# Fitting a nanobody to an iron-molybdenum cofactor biosynthesis domain

The target is a dinitrogenase iron-molybdenum cofactor biosynthesis domain-containing protein from an Oscillospiraceae bacterium. The site combines a helical stretch of hydrophobic and charged side chains with a polar loop and part of a strand.

Target sequence: MIKVLPIQSKLRQEEICIKCGVEYDADLLAYAVSVDDRLSGICQFKLTDKGGVIYDIAATTDHYDADALFVMGRGALNFIDLCGVHYATYVGNSAEDSLLKKIGFKKNNDGVYEIDLNGFFTDHCH

Starting nanobody (VHH): QVQLQESGGGLVQAGGSLRLSCAASGSFSSINFMGWYRQAPGKQREFVAISNKNKGSAAGSVKGRFTISRDNAKNTVYLQMNSLEPEDTAVYYCNVEADSREYWGQGTQVTVSA

A model of the two together, with the target as the first chain:
């Protein structure tokens, strides 16, 4: 069972960042993903007045679970959208292009991964 | 089954140094993470430092003073503690994740006097 949960403490966030080989930043929000209670990844992100910014979508260094990372990335974007922020970018280097595109990011002319969240979680009924 | 042997604790004056070690033995195919946690009297256990096979890092509160290192051939993790302060006084626990299972040491007392 894939579970995506917010990381409740900064000490735990720092520990998980080390396990995932990404740089801890105390100013970022973070989700962790687990599969059958085994930690599988972290997503560090923040909300800004110009959009959500995702810094990391990264697996633990001991195994890679693309489905877990996908669910976590979508979970972070859904949270951003529910907060009334309908645009996000990915500015990190931990996620593969194929994963980012599967999540819904598109690479713009400047090479930046971005996503328009307007209708993204509600318009898939077509 | 994994057994952990901790050593290196003791009493030291503020500004001093200690080196903790923890050796893992028993039956396992691999050790993914080795680290250190500490618990002061009346406080919750807190993260100090952790290392995967290649790289370790310490918690921000002790970064620059504490360094984690690992000898993969000996399945041993070390914590070098420099510039010790009285607030570092705690029982330090080795923590090891081997074959997706977590193991804890018995703890070693570190006491830093003013």
């Amino acid at each position: 069972m894939i579970k995506v949960l917010p990381i409740q403490s900064k000490l735990r966030q720092e520990e998980i960042c080390i396990k995932c080989g990404v740089e801890y930043d105390a100013d970022l929000l973070a989700y962790a993903v687990s599969v059958d209670d085994r930690l599988s990844g972290i997503c560090q992100f923040k909300l800004t007045d110009k959009g959500g910014v995702i810094y990391d979508i990264a697996a633990t260094t001991d195994h890679y679970d693309a489905d877990a990372l996908f669910v976590m990335g979508r979970g972070a974007l859904n949270f951003i959208d529910l907060c009334g922020v309908h645009y996000a970018t990915y500015v990190g280097n931990s996620a593969e292009d194929s994963l980012l595109k599967k999540i819904g990011f598109k690479k713009n002319n400047d090479g930046v991964y971005e996503i328009d969240l307007n209708g993204f979680f509600t318009d898939h009924c077509h | 089954q994994v057994q952990l042997q901790e050593s290196g604790g003791g009493l030291v004056q503020a500004g001093g140094s200690l080196r903790l070690s923890c050796a893992a033995s028993g039956s396992f195919s691999s050790i993914n993470f080795m680290g250190w946690y500490r618990q002061a009297p009346g406080k919750q256990r807190e993260f100090v430092a952790i290392s995967n096979k290649n790289k370790g890092s310490a918690a921000g509160s002790v970064k620059g003073r504490f360094t984690i290192s690992r000898d993969n051939a000996k399945n041993t993790v070390y914590l070098q503690m420099n510039s010790l302060e009285p607030e570092d006084t705690a029982v330090y626990y080795c923590n090891v994740e081997a074959d997706s299972r977590e193991y804890w040491g018995q703890g070693t007392q570190v006491t830093v006097s003013a």

Numbering runs sequentially along each chain, not by an antibody scheme. All the structures and changes in binding here are computed predictions, and none has been measured.

In the starting model, the nanobody's Phe33, Phe47 and Ile50 lie against the target helix around Ile18 and Lys19, while its Tyr37 hydrogen-bonds to target Glu15. Binder residues Asn32 and Asn52 reach the target loop at Asp62 and Thr61. Each design makes swaps in the nanobody's binding loops (CDRs) and is compared with the baseline, the best design so far.

## 1. Ile50Glu and Asn52Gln

Swapping in Ile50Glu and Asn52Gln, both in CDR2, is predicted to impair binding. In the baseline, Ile50 rests against target Ile18 and Lys19, and Asn52 hydrogen-bonds to target Thr61. The variant cannot be placed reliably, so any explanation is tentative: a carboxylate may sit poorly beside a hydrophobic side chain, and the longer glutamine may overshoot its partner.

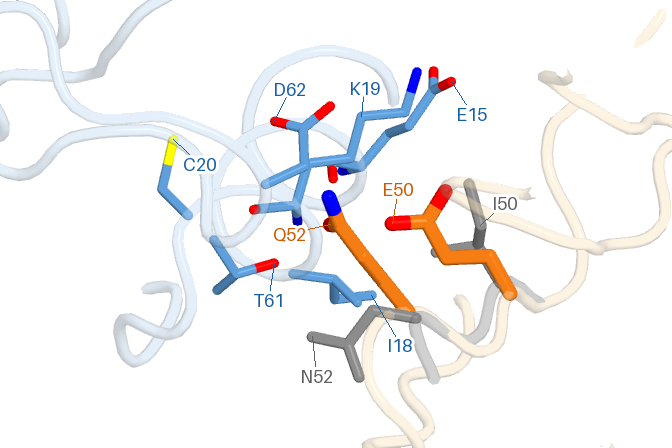
Ile50Glu and Asn52Gln are overlaid on the baseline pose near target Ile18, Lys19 and Thr61, with old side chains gray, new ones orange and target residues blue. These views use one predicted model apiece and draw its polar contacts as dashes; the description keeps to bonds found in a majority of the models.

## 2. Ala59Gly

The single CDR2 swap Ala59Gly scores above the start and becomes the baseline. Alanine only grazes target Glu14, and glycine lightly touches both that residue and target Leu11. Meanwhile, the binder's framework Lys63 gains a salt bridge to Glu14. Losing the methyl group may let the backbone settle so that these charges meet.

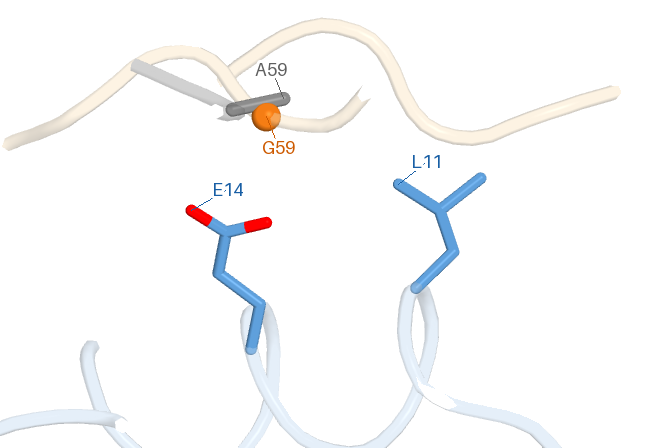
Ala59Gly is shown beside target Leu11 and Glu14.

## 3. Ser57Gly, Ala98Pro and Asp99Glu

With Ser57Gly in CDR2 and Ala98Pro and Asp99Glu in CDR3, the modelled interaction gets much stronger, and all three carry forward. Gly57 has less contact with target Ile18 than serine does, and neither CDR3 position steadily touches the target before or after. However, the binder's neighbouring Glu97 gains a salt bridge to target Lys19. Proline might stiffen CDR3 helpfully, but no single swap can take the credit.

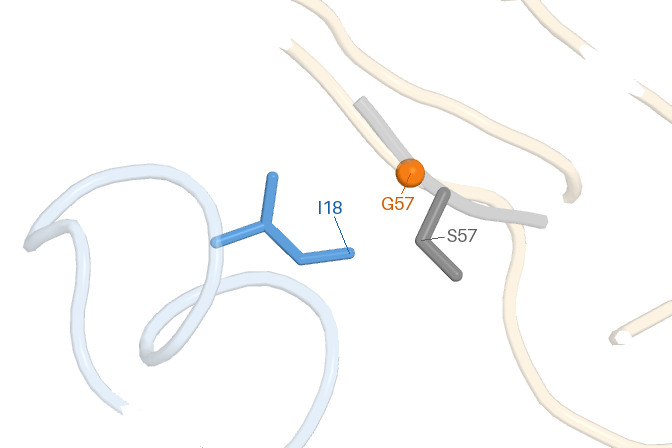
Ser57Gly is shown next to target Ile18.

## 4. Asn32Lys, Gly56Arg and Gly59Arg

Combining Asn32Lys in CDR1 with Gly56Arg and Gly59Arg in CDR2 scores far below the baseline. Asn32 normally hydrogen-bonds to target Asp62, while the two glycines skim the target helix. No trustworthy pose emerges for the variant. Positive charges might seem to suit a site with several acids, but these long side chains may not fit.

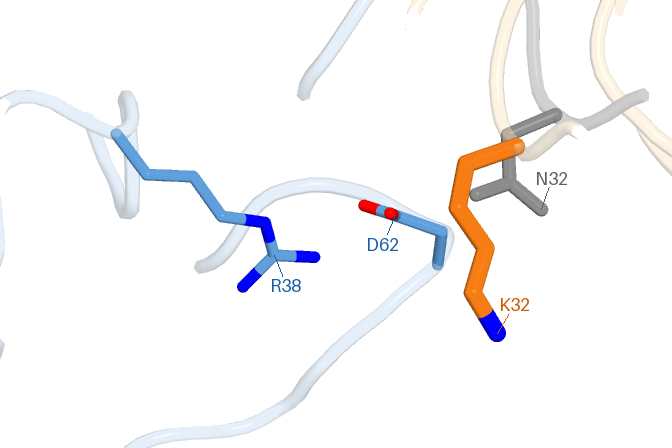
Asn32Lys is shown with target Arg38 and Asp62.

## 5. Asn32Glu, Ala58Phe and Glu97Asp

Asn32Glu, Ala58Phe and Glu97Asp, one in each CDR, are predicted to diminish binding sharply. Binder position 32 trades its hydrogen bond with target Asp62 for one with Thr61, leaving an acid pressed against an acid. Phe58 stays as peripheral as the alanine it replaces. Asp97 loses the salt bridge to target Lys19, plausibly because it is one carbon shorter than glutamate.

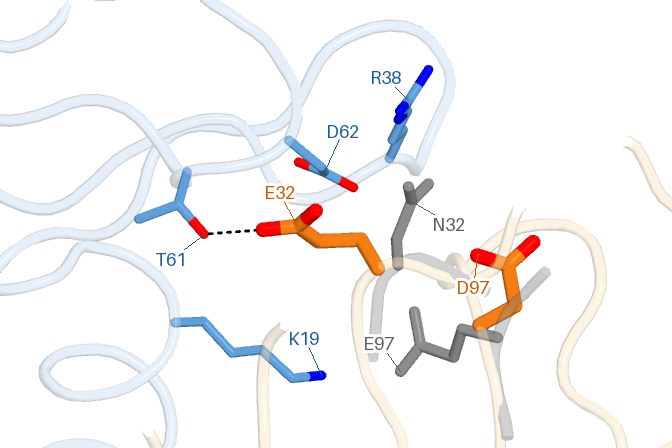
Asn32Glu and Glu97Asp appear among target Lys19, Arg38, Thr61 and Asp62.

## 6. Phe33Gln and Gly57Leu

The design carrying Phe33Gln in CDR1 and Gly57Leu in CDR2 is far inferior by the score. The baseline's Phe33 lies against target Lys19 and Asp62, and its Gly57 brushes target Ile18. Losing the broad aromatic surface or crowding CDR2 could each be costly, though the variant's placement is too uncertain to tell.

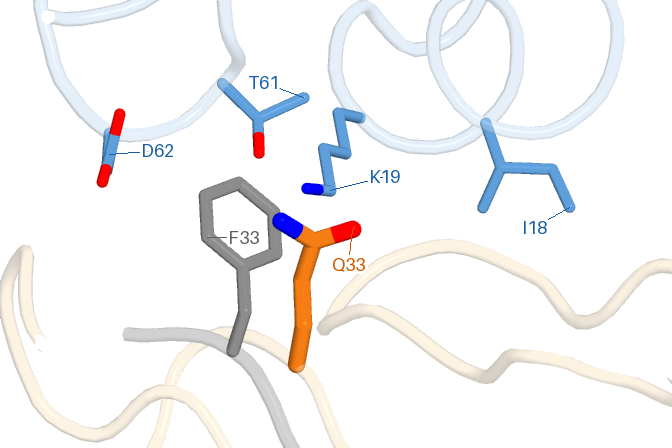
Phe33Gln is shown near target Ile18, Lys19, Thr61 and Asp62.

## 7. Phe33Tyr and Ile50Gly

Phe33Tyr in CDR1 and Ile50Gly in CDR2 are together predicted to improve binding, giving a new baseline. The nanobody shifts on the target. Gly50 gives up most of isoleucine's contact, while Tyr33 now covers target Ile18 as well as Lys19 and bonds through its backbone to target Asp62.

The binder's Asn32 adds hydrogen bonds to the backbone of target Thr61 and from its own backbone to Asp62, although binder Gly60 loses its bond to target Glu14. Shrinking one side chain may make room for the other and seat CDR1 more snugly.

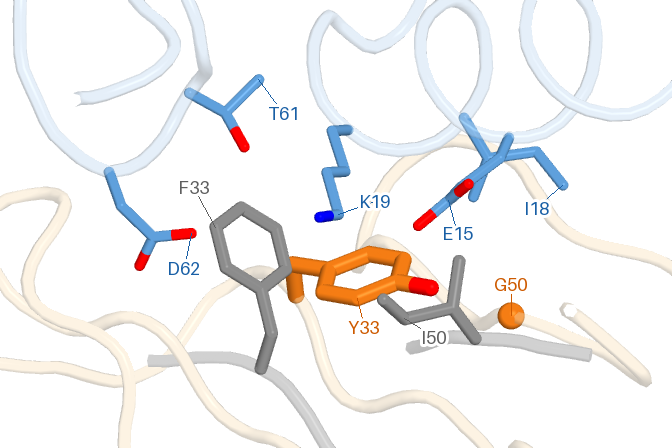
Phe33Tyr and Ile50Gly are shown with target Ile18, Lys19, Thr61 and Asp62.

## 8. Ile31Thr, Gly56Tyr and Gly57Phe

After Ile31Thr in CDR1 and Gly56Tyr and Gly57Phe in CDR2, the modelled interaction gets much weaker. Phe57 does settle against target Ile18, but Tyr56 finds no steady partner and position 31 remains marginal. The salt bridge from binder Lys63 to target Glu14 disappears, suggesting that local packing comes at a cost elsewhere.

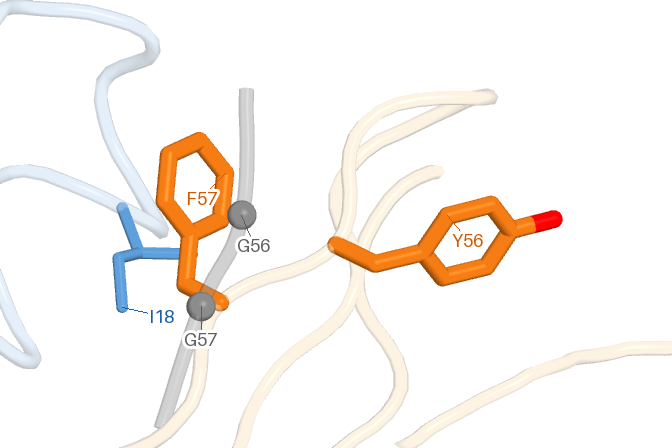
Gly56Tyr and Gly57Phe are drawn with target Ile18.

## 9. Glu97Tyr

On its own, Glu97Tyr in CDR3 scores about level with the baseline and is not kept. Glutamate's salt bridge to target Lys19 gives way to a tyrosine that leans on target Leu39 and hydrogen-bonds to its backbone. Binder Tyr33 also loses its backbone bond to target Asp62. The gains and losses appear to cancel.

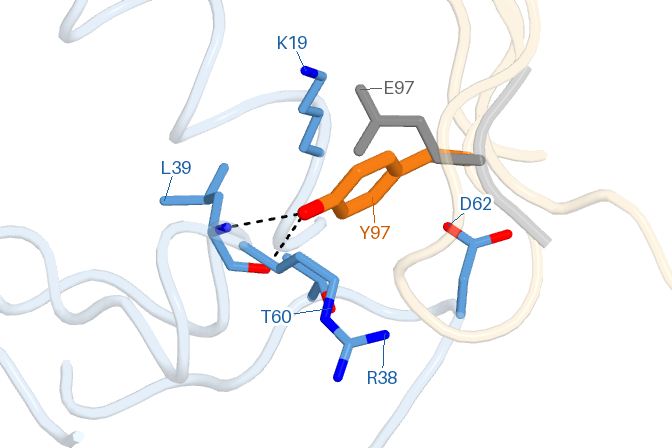
Glu97Tyr is shown near target Lys19, Arg38 and Leu39.

## 10. Tyr33Phe and Asn54Thr

Pairing Tyr33Phe in CDR1 with Asn54Thr in CDR2 is predicted to diminish binding. Phe33 still covers target Ile18 and Lys19, but the backbone-mediated bonds linking binder positions 32 and 33 to the target loop vanish. Binder Ser100 gains a hydrogen bond to target Arg38, apparently without compensating. Position 54 has no lasting contact either way, so the missing hydroxyl is the likelier cause, perhaps through how CDR1 sits.

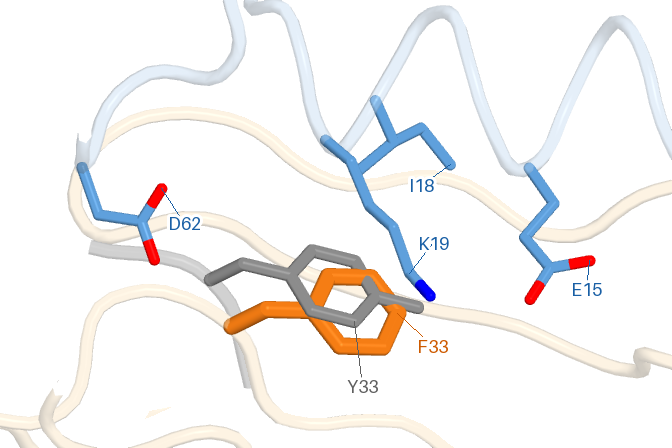
Tyr33Phe appears with target Glu15, Ile18, Lys19 and Asp62.

## 11. Gly50Lys, Asn52Gly and Gly59Leu

The CDR2 swaps Gly50Lys, Asn52Gly and Gly59Leu score far below the baseline. There, Asn52 ties the target's helix and loop together, hydrogen-bonding to Thr61 and the backbones of Ile18 and Lys19. Glycine lacks the side-chain amide for this job, and the other swaps add bulk near the helix. Without a dependable pose, both explanations remain inferences.

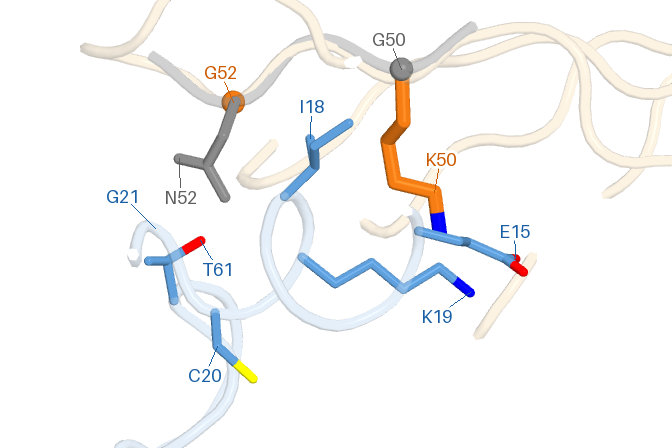
Asn52Gly and Gly50Lys are overlaid on the baseline pose near target Glu15, Ile18, Lys19 and Thr61.

## 12. Tyr33Arg, Gly59Arg and Ser100Asp

Tyr33Arg, Gly59Arg and Ser100Asp, spread across the three CDRs, are predicted to impair binding severely. They remove the ring covering target Ile18 and Lys19, add bulk near target Leu11, and introduce an acid where serine grazes target Arg38 and Asp62. Arg33 might also repel Lys19, but the model settles on no convincing arrangement.

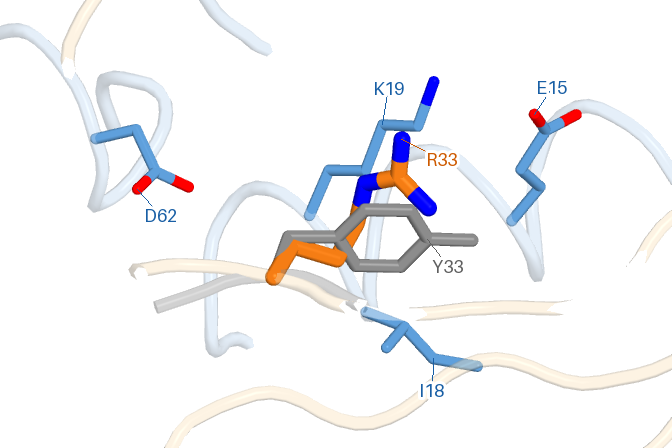
Tyr33Arg is overlaid on the baseline pose beside target Ile18, Lys19 and Asp62.

## 13. Asn32Tyr, Gly50Val and Lys55Thr

With Asn32Tyr in CDR1 and Gly50Val and Lys55Thr in CDR2, the design is inferior by the score. In a shifted pose, Val50 meets target Ile18 and Lys19, binder Tyr32 and Tyr33 both bond to target Thr61, and position 55 loses its faint contact. Tyr33 gives up its packing on Ile18 and its backbone bond to target Asp62, and binder Asn52 releases the Ile18 backbone. The new contacts seem to displace more useful ones.

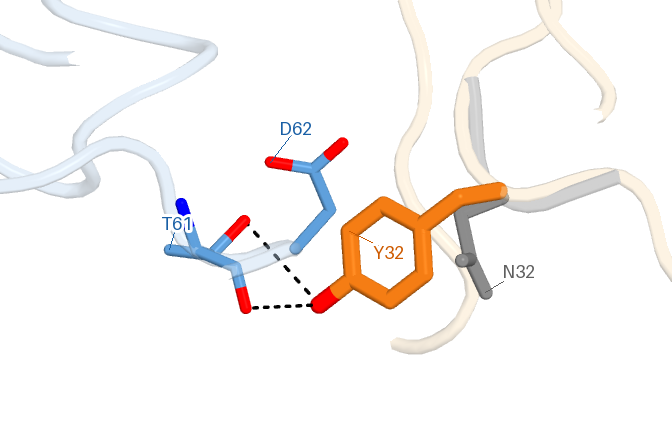
Asn32Tyr is shown by target Thr61 and Asp62, with the old binder overlaid on the new pose.

## 14. Tyr33Phe and Pro98Asp

When Tyr33Phe in CDR1 comes with Pro98Asp in CDR3, the modelled interaction gets weaker. As in design 10, the ring stays on the target helix while CDR1 loses its backbone-mediated bonds to target Thr61 and Asp62. Asp98 also drops proline's light touch on Asp62. The repeated pattern implicates position 33, though neither design isolates it.

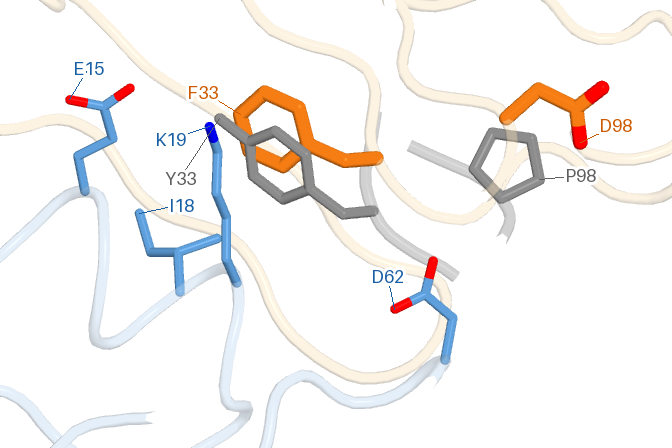
Tyr33Phe and Pro98Asp are drawn with target Ile18, Lys19 and Asp62.

## 15. Gly50Ala, Gly56Thr and Gly59Ala

Gly50Ala, Gly56Thr and Gly59Ala, all in CDR2, are predicted to diminish binding greatly. Ala50 gains contact with target Ile18, Thr56 has no steady partner, and Ala59 still just skims target Leu11 and Glu14. Farther away, binder Asn32 loses its hold on target Thr61 and its backbone bond to Asp62. Even small side chains here may disturb how the nanobody sits.

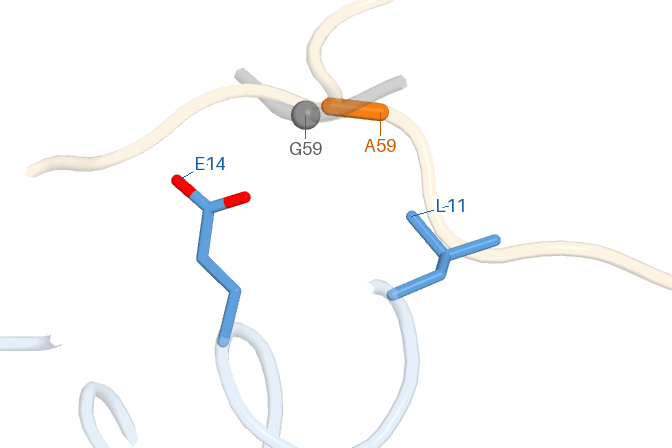
Gly59Ala is shown beside target Leu11 and Glu14.

## 16. Glu97Tyr, Arg101Lys and Glu102Asp

The CDR3 swaps Glu97Tyr, Arg101Lys and Glu102Asp are predicted to boost binding, and all join the baseline. Tyr97 again exchanges target Lys19 for Leu39. The old Arg101 presses against target Arg38, positive against positive, whereas Lys101 makes no steady contact. Binder Ser100 now rests on Arg38, and Asp102 grazes Lys19. Because Glu97Tyr alone is neutral, the gain seems to need at least one companion swap, plausibly to relieve that repulsion.

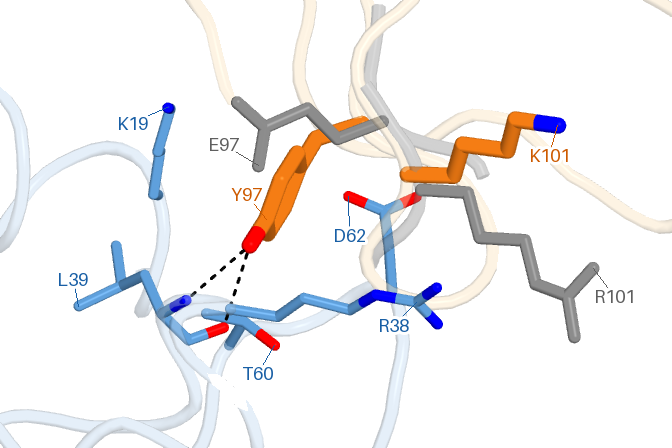
Glu97Tyr and Arg101Lys appear with target Lys19, Arg38 and Leu39.

## 17. Tyr33Phe, Asn52Ser and Gly59Ala

Tyr33Phe in CDR1, with Asn52Ser and Gly59Ala in CDR2, scores far below the baseline. This time Phe33 keeps tyrosine's contacts, and Ala59 remains peripheral. Ser52 still touches target Thr61 but loses asparagine's hydrogen bonds to it and to the target helix. Serine is probably too short to span the gap.

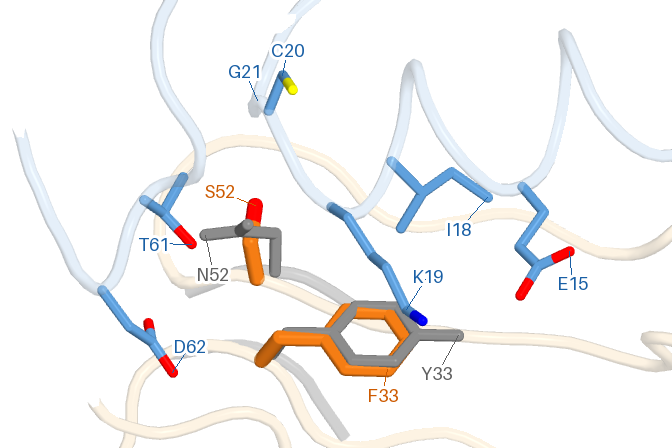
Asn52Ser and Tyr33Phe are shown near target Ile18, Lys19, Thr61 and Asp62.

## 18. Tyr33Gln and Ser51Tyr

Tyr33Gln in CDR1 and Ser51Tyr in CDR2 make a design that is far inferior by the score. They remove the ring lying on target Ile18 and Lys19 and add one where serine scarcely reaches Ile18. The resulting pose is unreliable, but as in design 6, lost aromatic packing is a reasonable suspect.

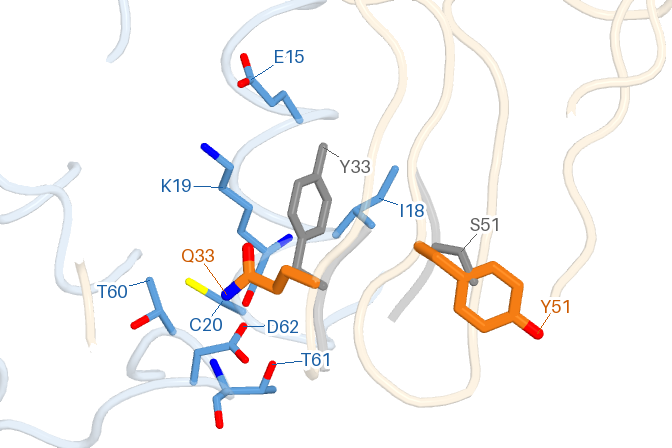
Tyr33Gln and Ser51Tyr are overlaid on the baseline pose near target Ile18, Lys19, Thr61 and Asp62.

## What this target wants from a binder

Design 16 is the best overall, scoring far above the start with a confidently predicted interface. It carries Phe33Tyr, Ile50Gly, Ser57Gly, Ala59Gly, Glu97Tyr, Ala98Pro, Asp99Glu, Arg101Lys and Glu102Asp.

Final sequence: QVQLQESGGGLVQAGGSLRLSCAASGSFSSINYMGWYRQAPGKQREFVAGSNKNKGGAGGSVKGRFTISRDNAKNTVYLQMNSLEPEDTAVYYCNVYPESKDYWGQGTQVTVSA

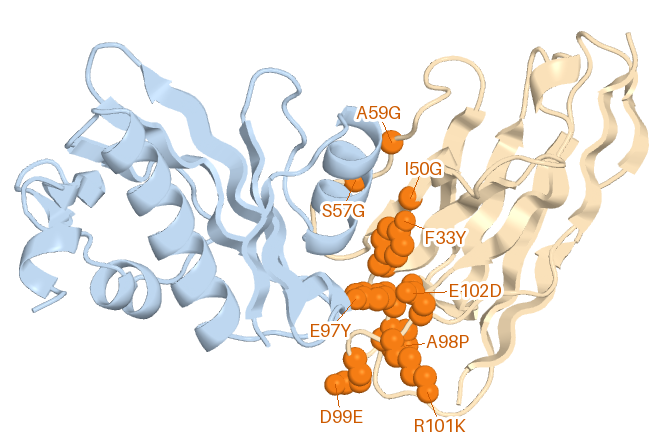
The whole final complex shows the target in pale blue and the binder in pale orange, with side chains that differ from the start as orange spheres.

The predictions favor an aromatic ring at binder position 33, preferably tyrosine, over target Ile18 and Lys19. They also favor asparagines at 32 and 52, whose compact amides suit the target's polar loop and exposed backbone. The unchanged framework supports them: Phe47 covers target Leu11 and Ile18, Tyr37 bonds to target Glu15, and Lys63 pairs with target Glu14. In CDR3, position 97 can use glutamate to reach target Lys19 or tyrosine to reach target Leu39, while Ser100 rests on target Arg38.

Elsewhere in CDR2, the models prefer glycine at 50, 56, 57 and 59, although most of that evidence comes from combined swaps. They argue against adding bulk there, removing the ring at 33, shortening Asn52, or placing like charges against target Arg38 and Asp62.